Design review of a minibinder against a Bacillota transposase

The target was a transposase from Bacillota, possibly a single domain of it.

Target sequence: MLNKSIDKRDQYEMISISELVPNNHLLRKVDTILDLNFVYELVEDKYCLDNGRPSIDPVILVKILLIQRLFGIKSMRQTIKEIETNVAYRWYLGYSFFR

Starting binder sequence: SKALIKAVAKKYKPEIKEVGKRFHRFFMRKIAGKNADPELAGMTEQDFYEMVRNYVIYELEDALENGDDPDERALNALNIIAAAIQ

All structures here were predicted, and each effect on binding was judged from the computed interface, not measured.

The first design made the mutation E39->D in helix 2 of the binder, where the glutamate grazed target L26 and L70. The calculation had no clear preference, so the starting sequence remained the template, the best design so far on which each new one was built. The shorter aspartate kept the charge and a faint contact with L26, which suggested that little depended on the extra reach.

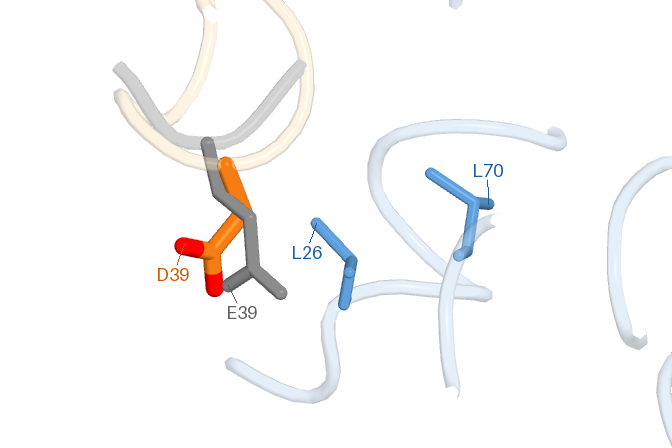
E39->D beside target L26 and L70, with the old side chain in gray, the new one in orange and target residues in blue. The close-ups each come from a single predicted structure, whose polar contacts are dashed; the text counts only contacts that most of the models share.

N54->W replaced a helix 3 asparagine that lay lightly against target Q68, K74 and M76. This design was disfavored and set aside. The tryptophan packed against target Q68 and S75, but nearby contacts shifted: binder M43 traded target L70 for L66, binder F26 left target L36, and binder L40 left target L26. The large ring may have made room for itself at the expense of existing hydrophobic packing.

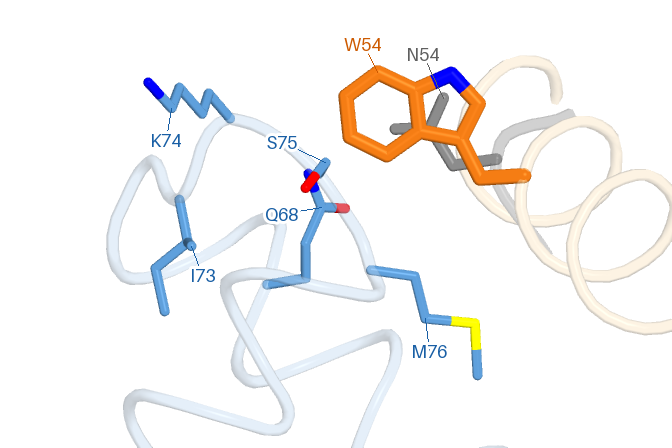
N54->W with target Q68, I73, K74, S75 and M76.

Further along helix 3, E61->V changed a glutamate that formed a salt bridge with target R77. The calculation disfavored the mutation, and E61 stayed. Valine only skimmed the arginine, and new contacts from binder E50 to target R69 and binder D68 to target R53 did not compensate. Possible causes included the lost charge and the poor fit of a nonpolar, beta-branched residue at a helical site beside an arginine.

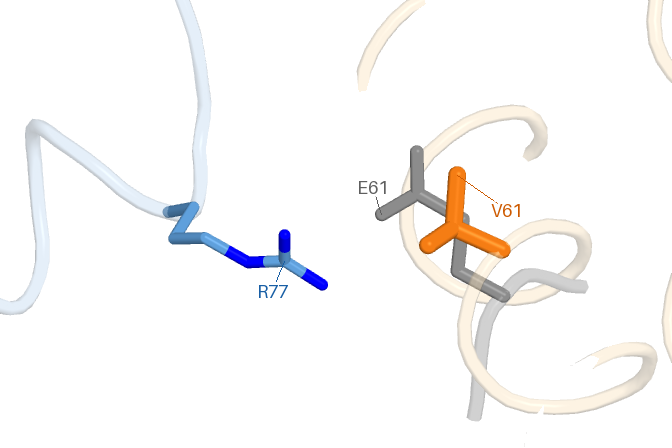
E61->V next to target R77.

In helix 4 of the binder, I80->T replaced an isoleucine that made only glancing contact with target S55, P58 and L61. This design was favored by the calculation and became the template. Although smaller, threonine settled more closely against P58 and L61, while binder D37 stopped packing on target L26. The shape of the isoleucine may have kept helix 4 from seating well on this surface.

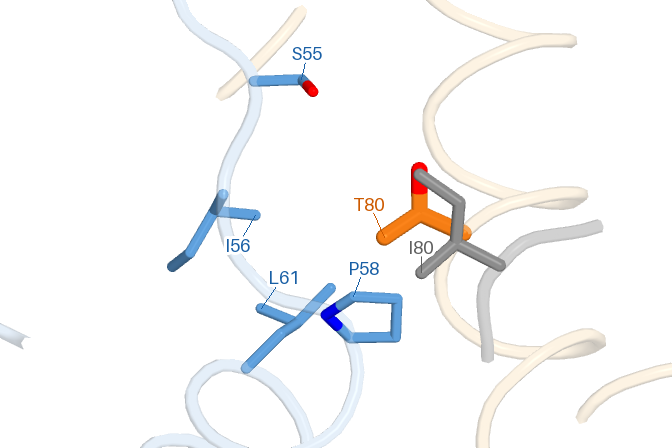
Binder I80->T with target S55, I56, P58 and L61.

F26->M altered a helix 1 phenylalanine that rested on target L36. The result was about level with the template, which was retained. Methionine made only light contact with target L34 and L36. Close aromatic packing here therefore seemed dispensable, at least when another hydrophobic side chain took its place.

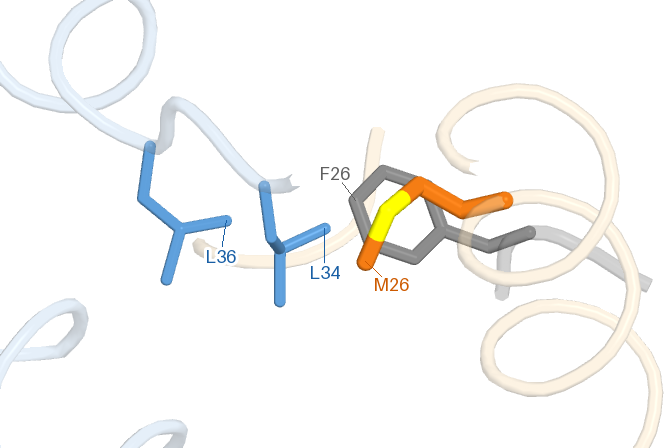
F26->M near target L34 and L36.

M43->T + Y58->A combined mutations at a loop methionine that leaned on target R69 and a helix 3 tyrosine that covered target M76, R77 and I80. The calculation strongly disfavored the pair, and neither was kept. T43 still met R69, but A58 had no lasting contact with the target. Binder I31 lost its packing on target I33, binder K34 lost its hydrogen bond to that residue's backbone, and binder M51 came off target L66, although binder F23 and A84 gained target L65 and V62, respectively. Removing the broad tyrosine ring was the likelier cause, but neither mutation was tested alone.

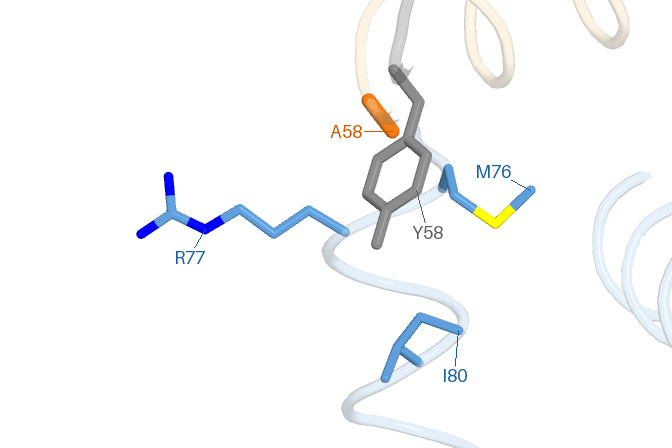
Y58->A with target M76, R77 and I80.

A3->K + N35->D added charges in helix 1 and the following loop, at positions with no consistent target contact. The design was neither favored nor disfavored, and the template stood. K3 stayed clear of the target and D35 just brushed target I33. Neither charge found a partner across the interface, which probably explained the lack of effect.

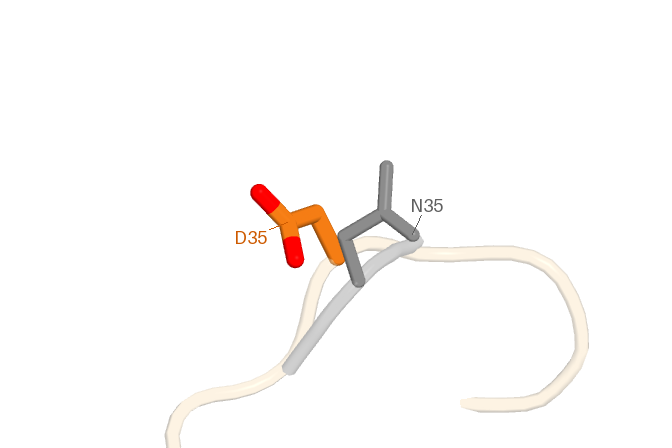
N35->D, with no target residue near enough to be drawn.

E65->D shortened a helix 3 glutamate that was paired with target R77. The calculation was indifferent, so E65 remained. Aspartate lost the salt bridge and found no other steady contact, while binder L40 picked up target I33. This bridge appeared to add little, perhaps because binder E61 was also available to the same arginine.

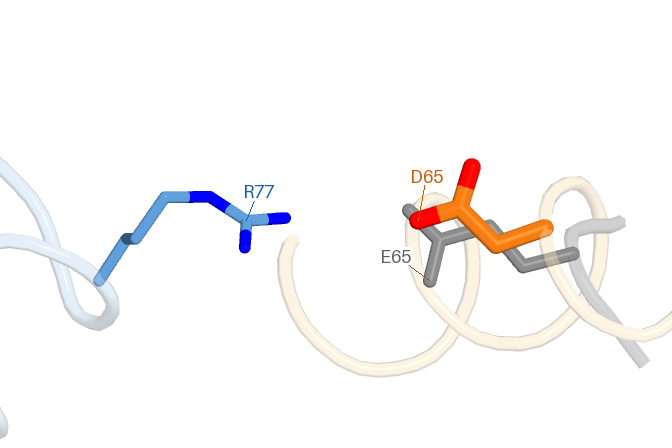
E65->D next to target R77.

D47->Q neutralized a helix 3 aspartate that both packed against target R69 and formed a salt bridge with it. Predicted binding was essentially unchanged, and the mutation was not carried forward. Glutamine kept the packing and made a hydrogen bond to R69 through its own backbone, while binder F23 gained target L65 and L66. A neutral polar contact seemed an adequate substitute for the charge pair, though the added packing could also have offset a loss.

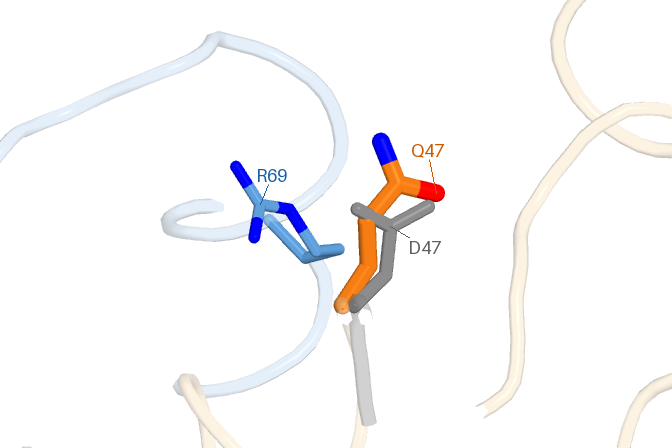
D47->Q beside target R69.

Y55->V + N66->D changed two helix 3 residues, a tyrosine nestled against target L61, L65 and M76 and an asparagine at the edge of target R53. This combination was heavily disfavored and was dropped. In the new pose, V55 only grazed target L42 and V62, and D66 formed a salt bridge with target K46. Binder F27 lost target L66, binder Y58 lost target R77, and the hydrogen bond from binder K34 to the target I33 backbone disappeared. Valine was probably too short to fill the tyrosine's hydrophobic site, but the new charge could also have drawn the binder out of position.

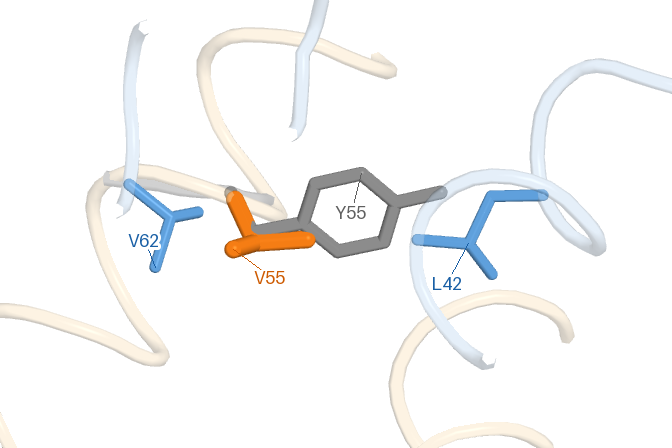
Y55->V with target L42 and V62, the old binder superimposed on the new pose.

In helix 4, A84->W replaced an alanine that sat against target P58. The calculation disfavored it, leaving the template as it was. Tryptophan spread across target V39, V43, P58, L61 and V62, and the binder also gained contacts with target L26 and Q68. In helix 1, however, binder F26, K30 and I31 lost their packing on target L36, L34 and I33, respectively. As at binder position 54, a bulky ring seemed to gain local contact by disturbing the fit elsewhere.

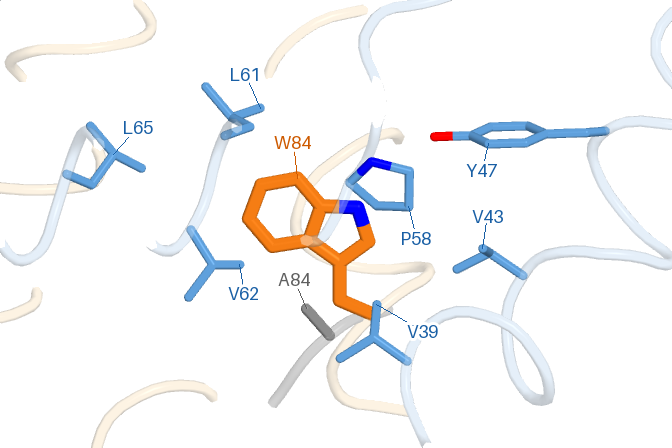
A84->W among target V39, V43, Y47, P58, L61, V62 and L65.

F27->I exchanged a helix 1 phenylalanine that lay on target L66. The calculation favored this design, and I27 joined T80 in the template. Isoleucine held L66 and also reached target L34. Elsewhere, binder F23 gained target L65, and binder D37 and E39 closed onto target L26. A compact aliphatic side chain probably fitted between the target leucines better than the ring had, letting neighboring parts of the binder settle.

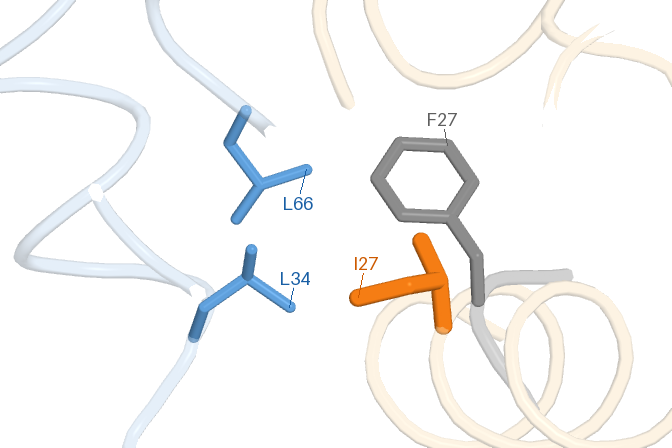
F27->I with target L34 and L66.

Q86->W changed the binder's C-terminal residue, which had no persistent contact with the target. The design came out about even with the template and was not adopted. Tryptophan lay against target V39 and V43, and binder A83 gained target P58. The chain end may have had the freedom to accommodate a large ring, but the added contacts brought no clear predicted benefit.

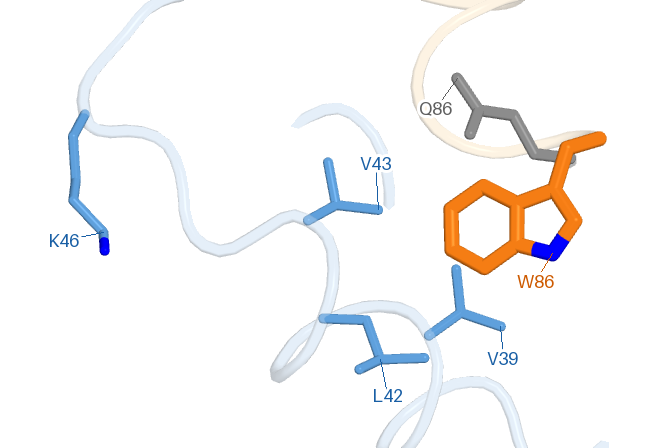
Q86->W near target V39, L42, V43 and K46.

E39->Q + T80->L altered the glutamate now resting on target L26 and the threonine on target P58 and L61. The calculation favored neither version, so E39 and T80 stayed. Q39 kept L26 and added a hydrogen bond to the backbone of target L70, while L80 packed against target I56 and L61. Unless the two mutations offset each other, the threonine hydroxyl was not essential, and its earlier advantage over isoleucine more likely came from shape than from polarity.

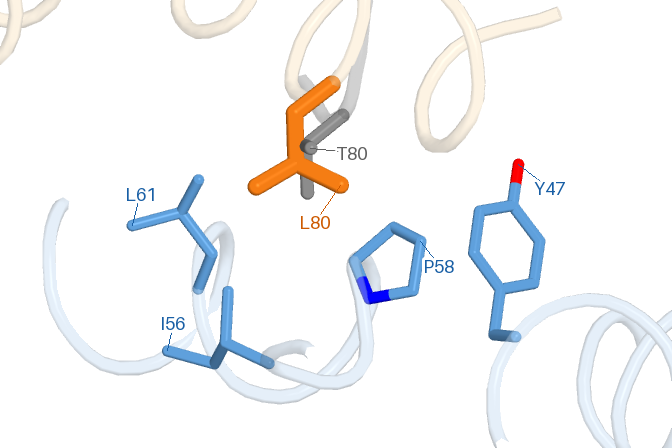
T80->L with target Y47, I56, P58 and L61.

M43->L returned to the loop methionine that leaned on target R69. It made no appreciable difference to the calculation, and M43 was retained. Leucine packed on the same arginine, although binder I27 lost target L66. Either hydrophobic side chain seemed able to lie along the arginine, whose long stem is largely nonpolar.

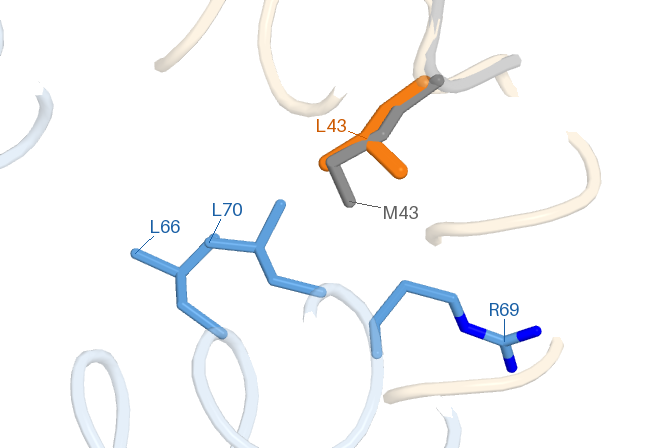
M43->L beside target L66, R69 and L70.

E39->L put a hydrophobic residue in place of the helix 2 glutamate that touched target L26. The outcome was neutral and the template unchanged. Leucine only skimmed target L26 and L70, while binder A83 gained target P58 and binder D37 lost its salt bridge with target K29. With aspartate, glutamine and leucine all tolerated, binder position 39 looked like an undemanding site on the rim.

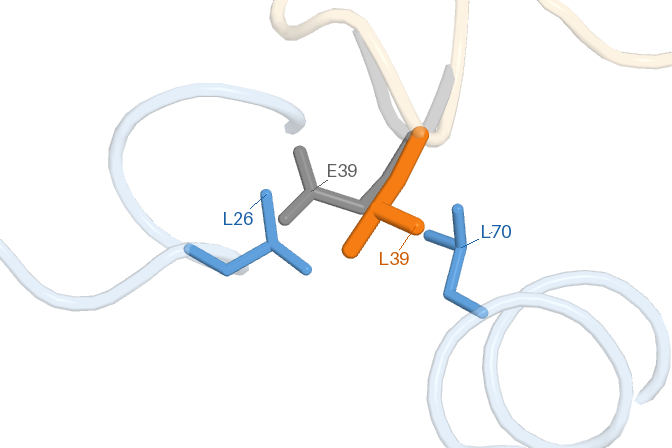
E39->L near target L26 and L70.

A83->G removed a helix 4 methyl group that was in marginal contact with target V39 and V43. The calculation rated the two designs about equally, and alanine was kept. Glycine lay loosely by target V43 and Y47, and binder I81 lost target L61. The methyl group apparently contributed little to the modelled interface.

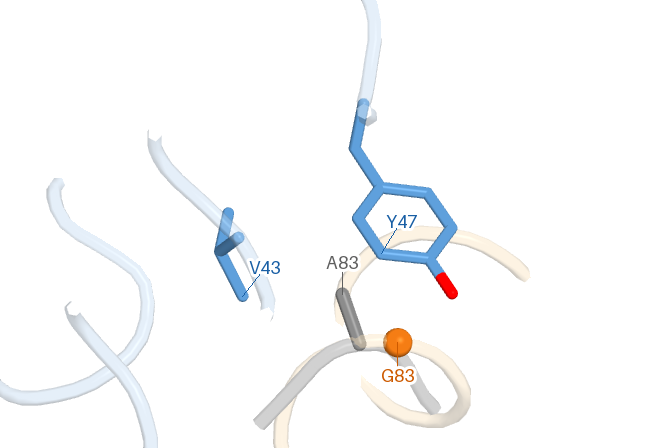
A83->G with target V43 and Y47.

E61->Q swapped the helix 3 glutamate that bridged to target R77 for its neutral counterpart. This design was neither favored nor disfavored, and E61 remained in the template. Glutamine made no steady target contact, so the salt bridge itself appeared expendable. Although the template had changed in between, this suggested that E61->V had suffered more from valine's branching or nonpolar character than from the missing charge.

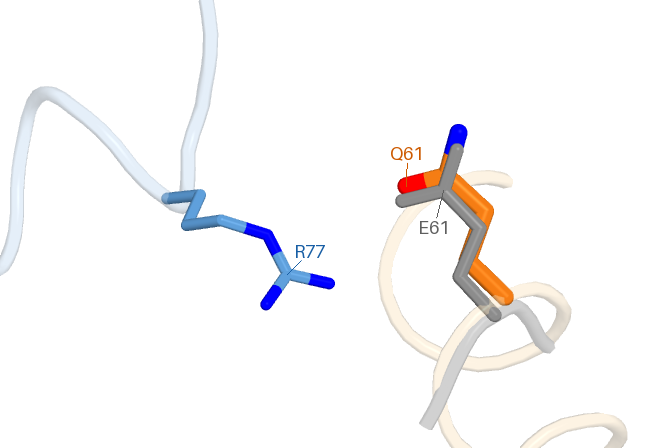
E61->Q next to target R77.

D37->P + A84->G changed a loop aspartate that packed on target L26 and paired with target K29, along with the helix 4 alanine on target P58. The pair was favored by the calculation, and both mutations entered the template. P37 kept the L26 contact without the salt bridge, and G84 only brushed target P58, V59 and V62. Binder F23 gained target L66, and binder A83 gained target P58. Proline may have stiffened the loop while offering a nonpolar face to L26, and glycine may have eased the seating of helix 4, but their contributions could not be separated.

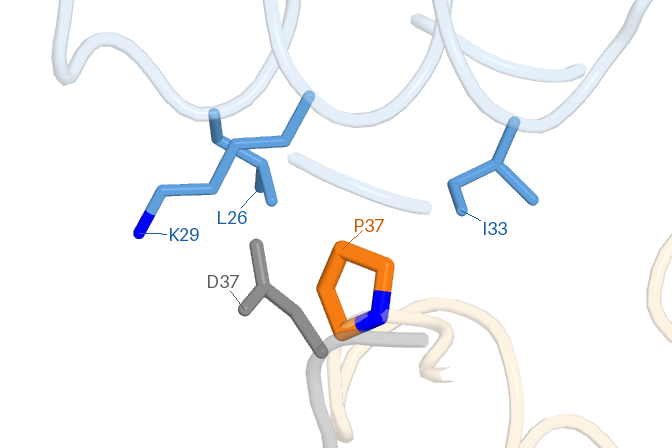
D37->P with target L26, K29 and I33.

The best design overall carried F27->I + D37->P + I80->T + A84->G. The calculation strongly favored it over the starting binder, and its interface was predicted with confidence.

Final binder sequence: SKALIKAVAKKYKPEIKEVGKRFHRFIMRKIAGKNAPPELAGMTEQDFYEMVRNYVIYELEDALENGDDPDERALNALNTIAAGIQ

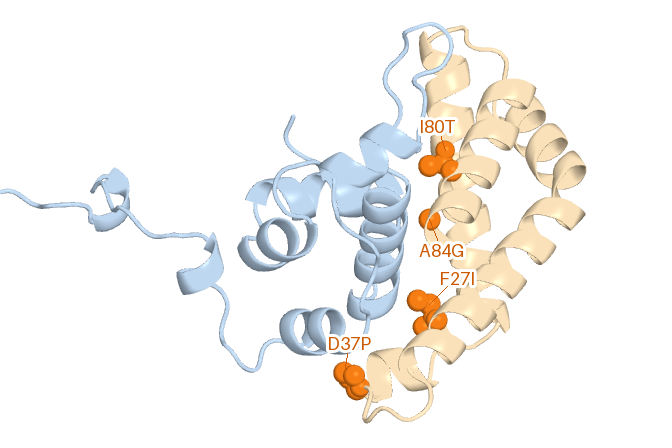
The whole final complex, with the target in pale blue, the binder in pale orange and side chains that differ from the start as orange spheres.

Taken together, the predictions favored a binder that covered the target's leucine-rich helical surface with closely fitted hydrophobic side chains. Binder F23, M51, I81 and I85, none of which was varied, lay across the patch formed by target L61, V62, L65 and L66. Binder Y55 covered target L61, L65 and M76, and binder Y58 covered target M76, R77 and I80. Both designs that shrank one of these tyrosines were strongly disfavored, which argued for keeping large aromatic residues there, although each carried a second mutation. Both also lost the hydrogen bond from binder K34 to the target I33 backbone, which the best design retained.

Around that core, the predictions preferred compact residues: isoleucine at binder position 27 between target L34 and L66, threonine at binder position 80 against target P58 and L61 (with leucine apparently tolerated), and the binder's P37 and G84 as a pair. Individual salt bridges from binder positions 47, 61 and 65 to target R69 and R77 could be given up for other polar residues, and binder position 39 accepted varied chemistry. The changes to avoid, on these predictions, were small residues in place of Y55 or Y58, valine at binder position 61, and tryptophan at binder position 54 or 84, where added local contact came with lost packing elsewhere.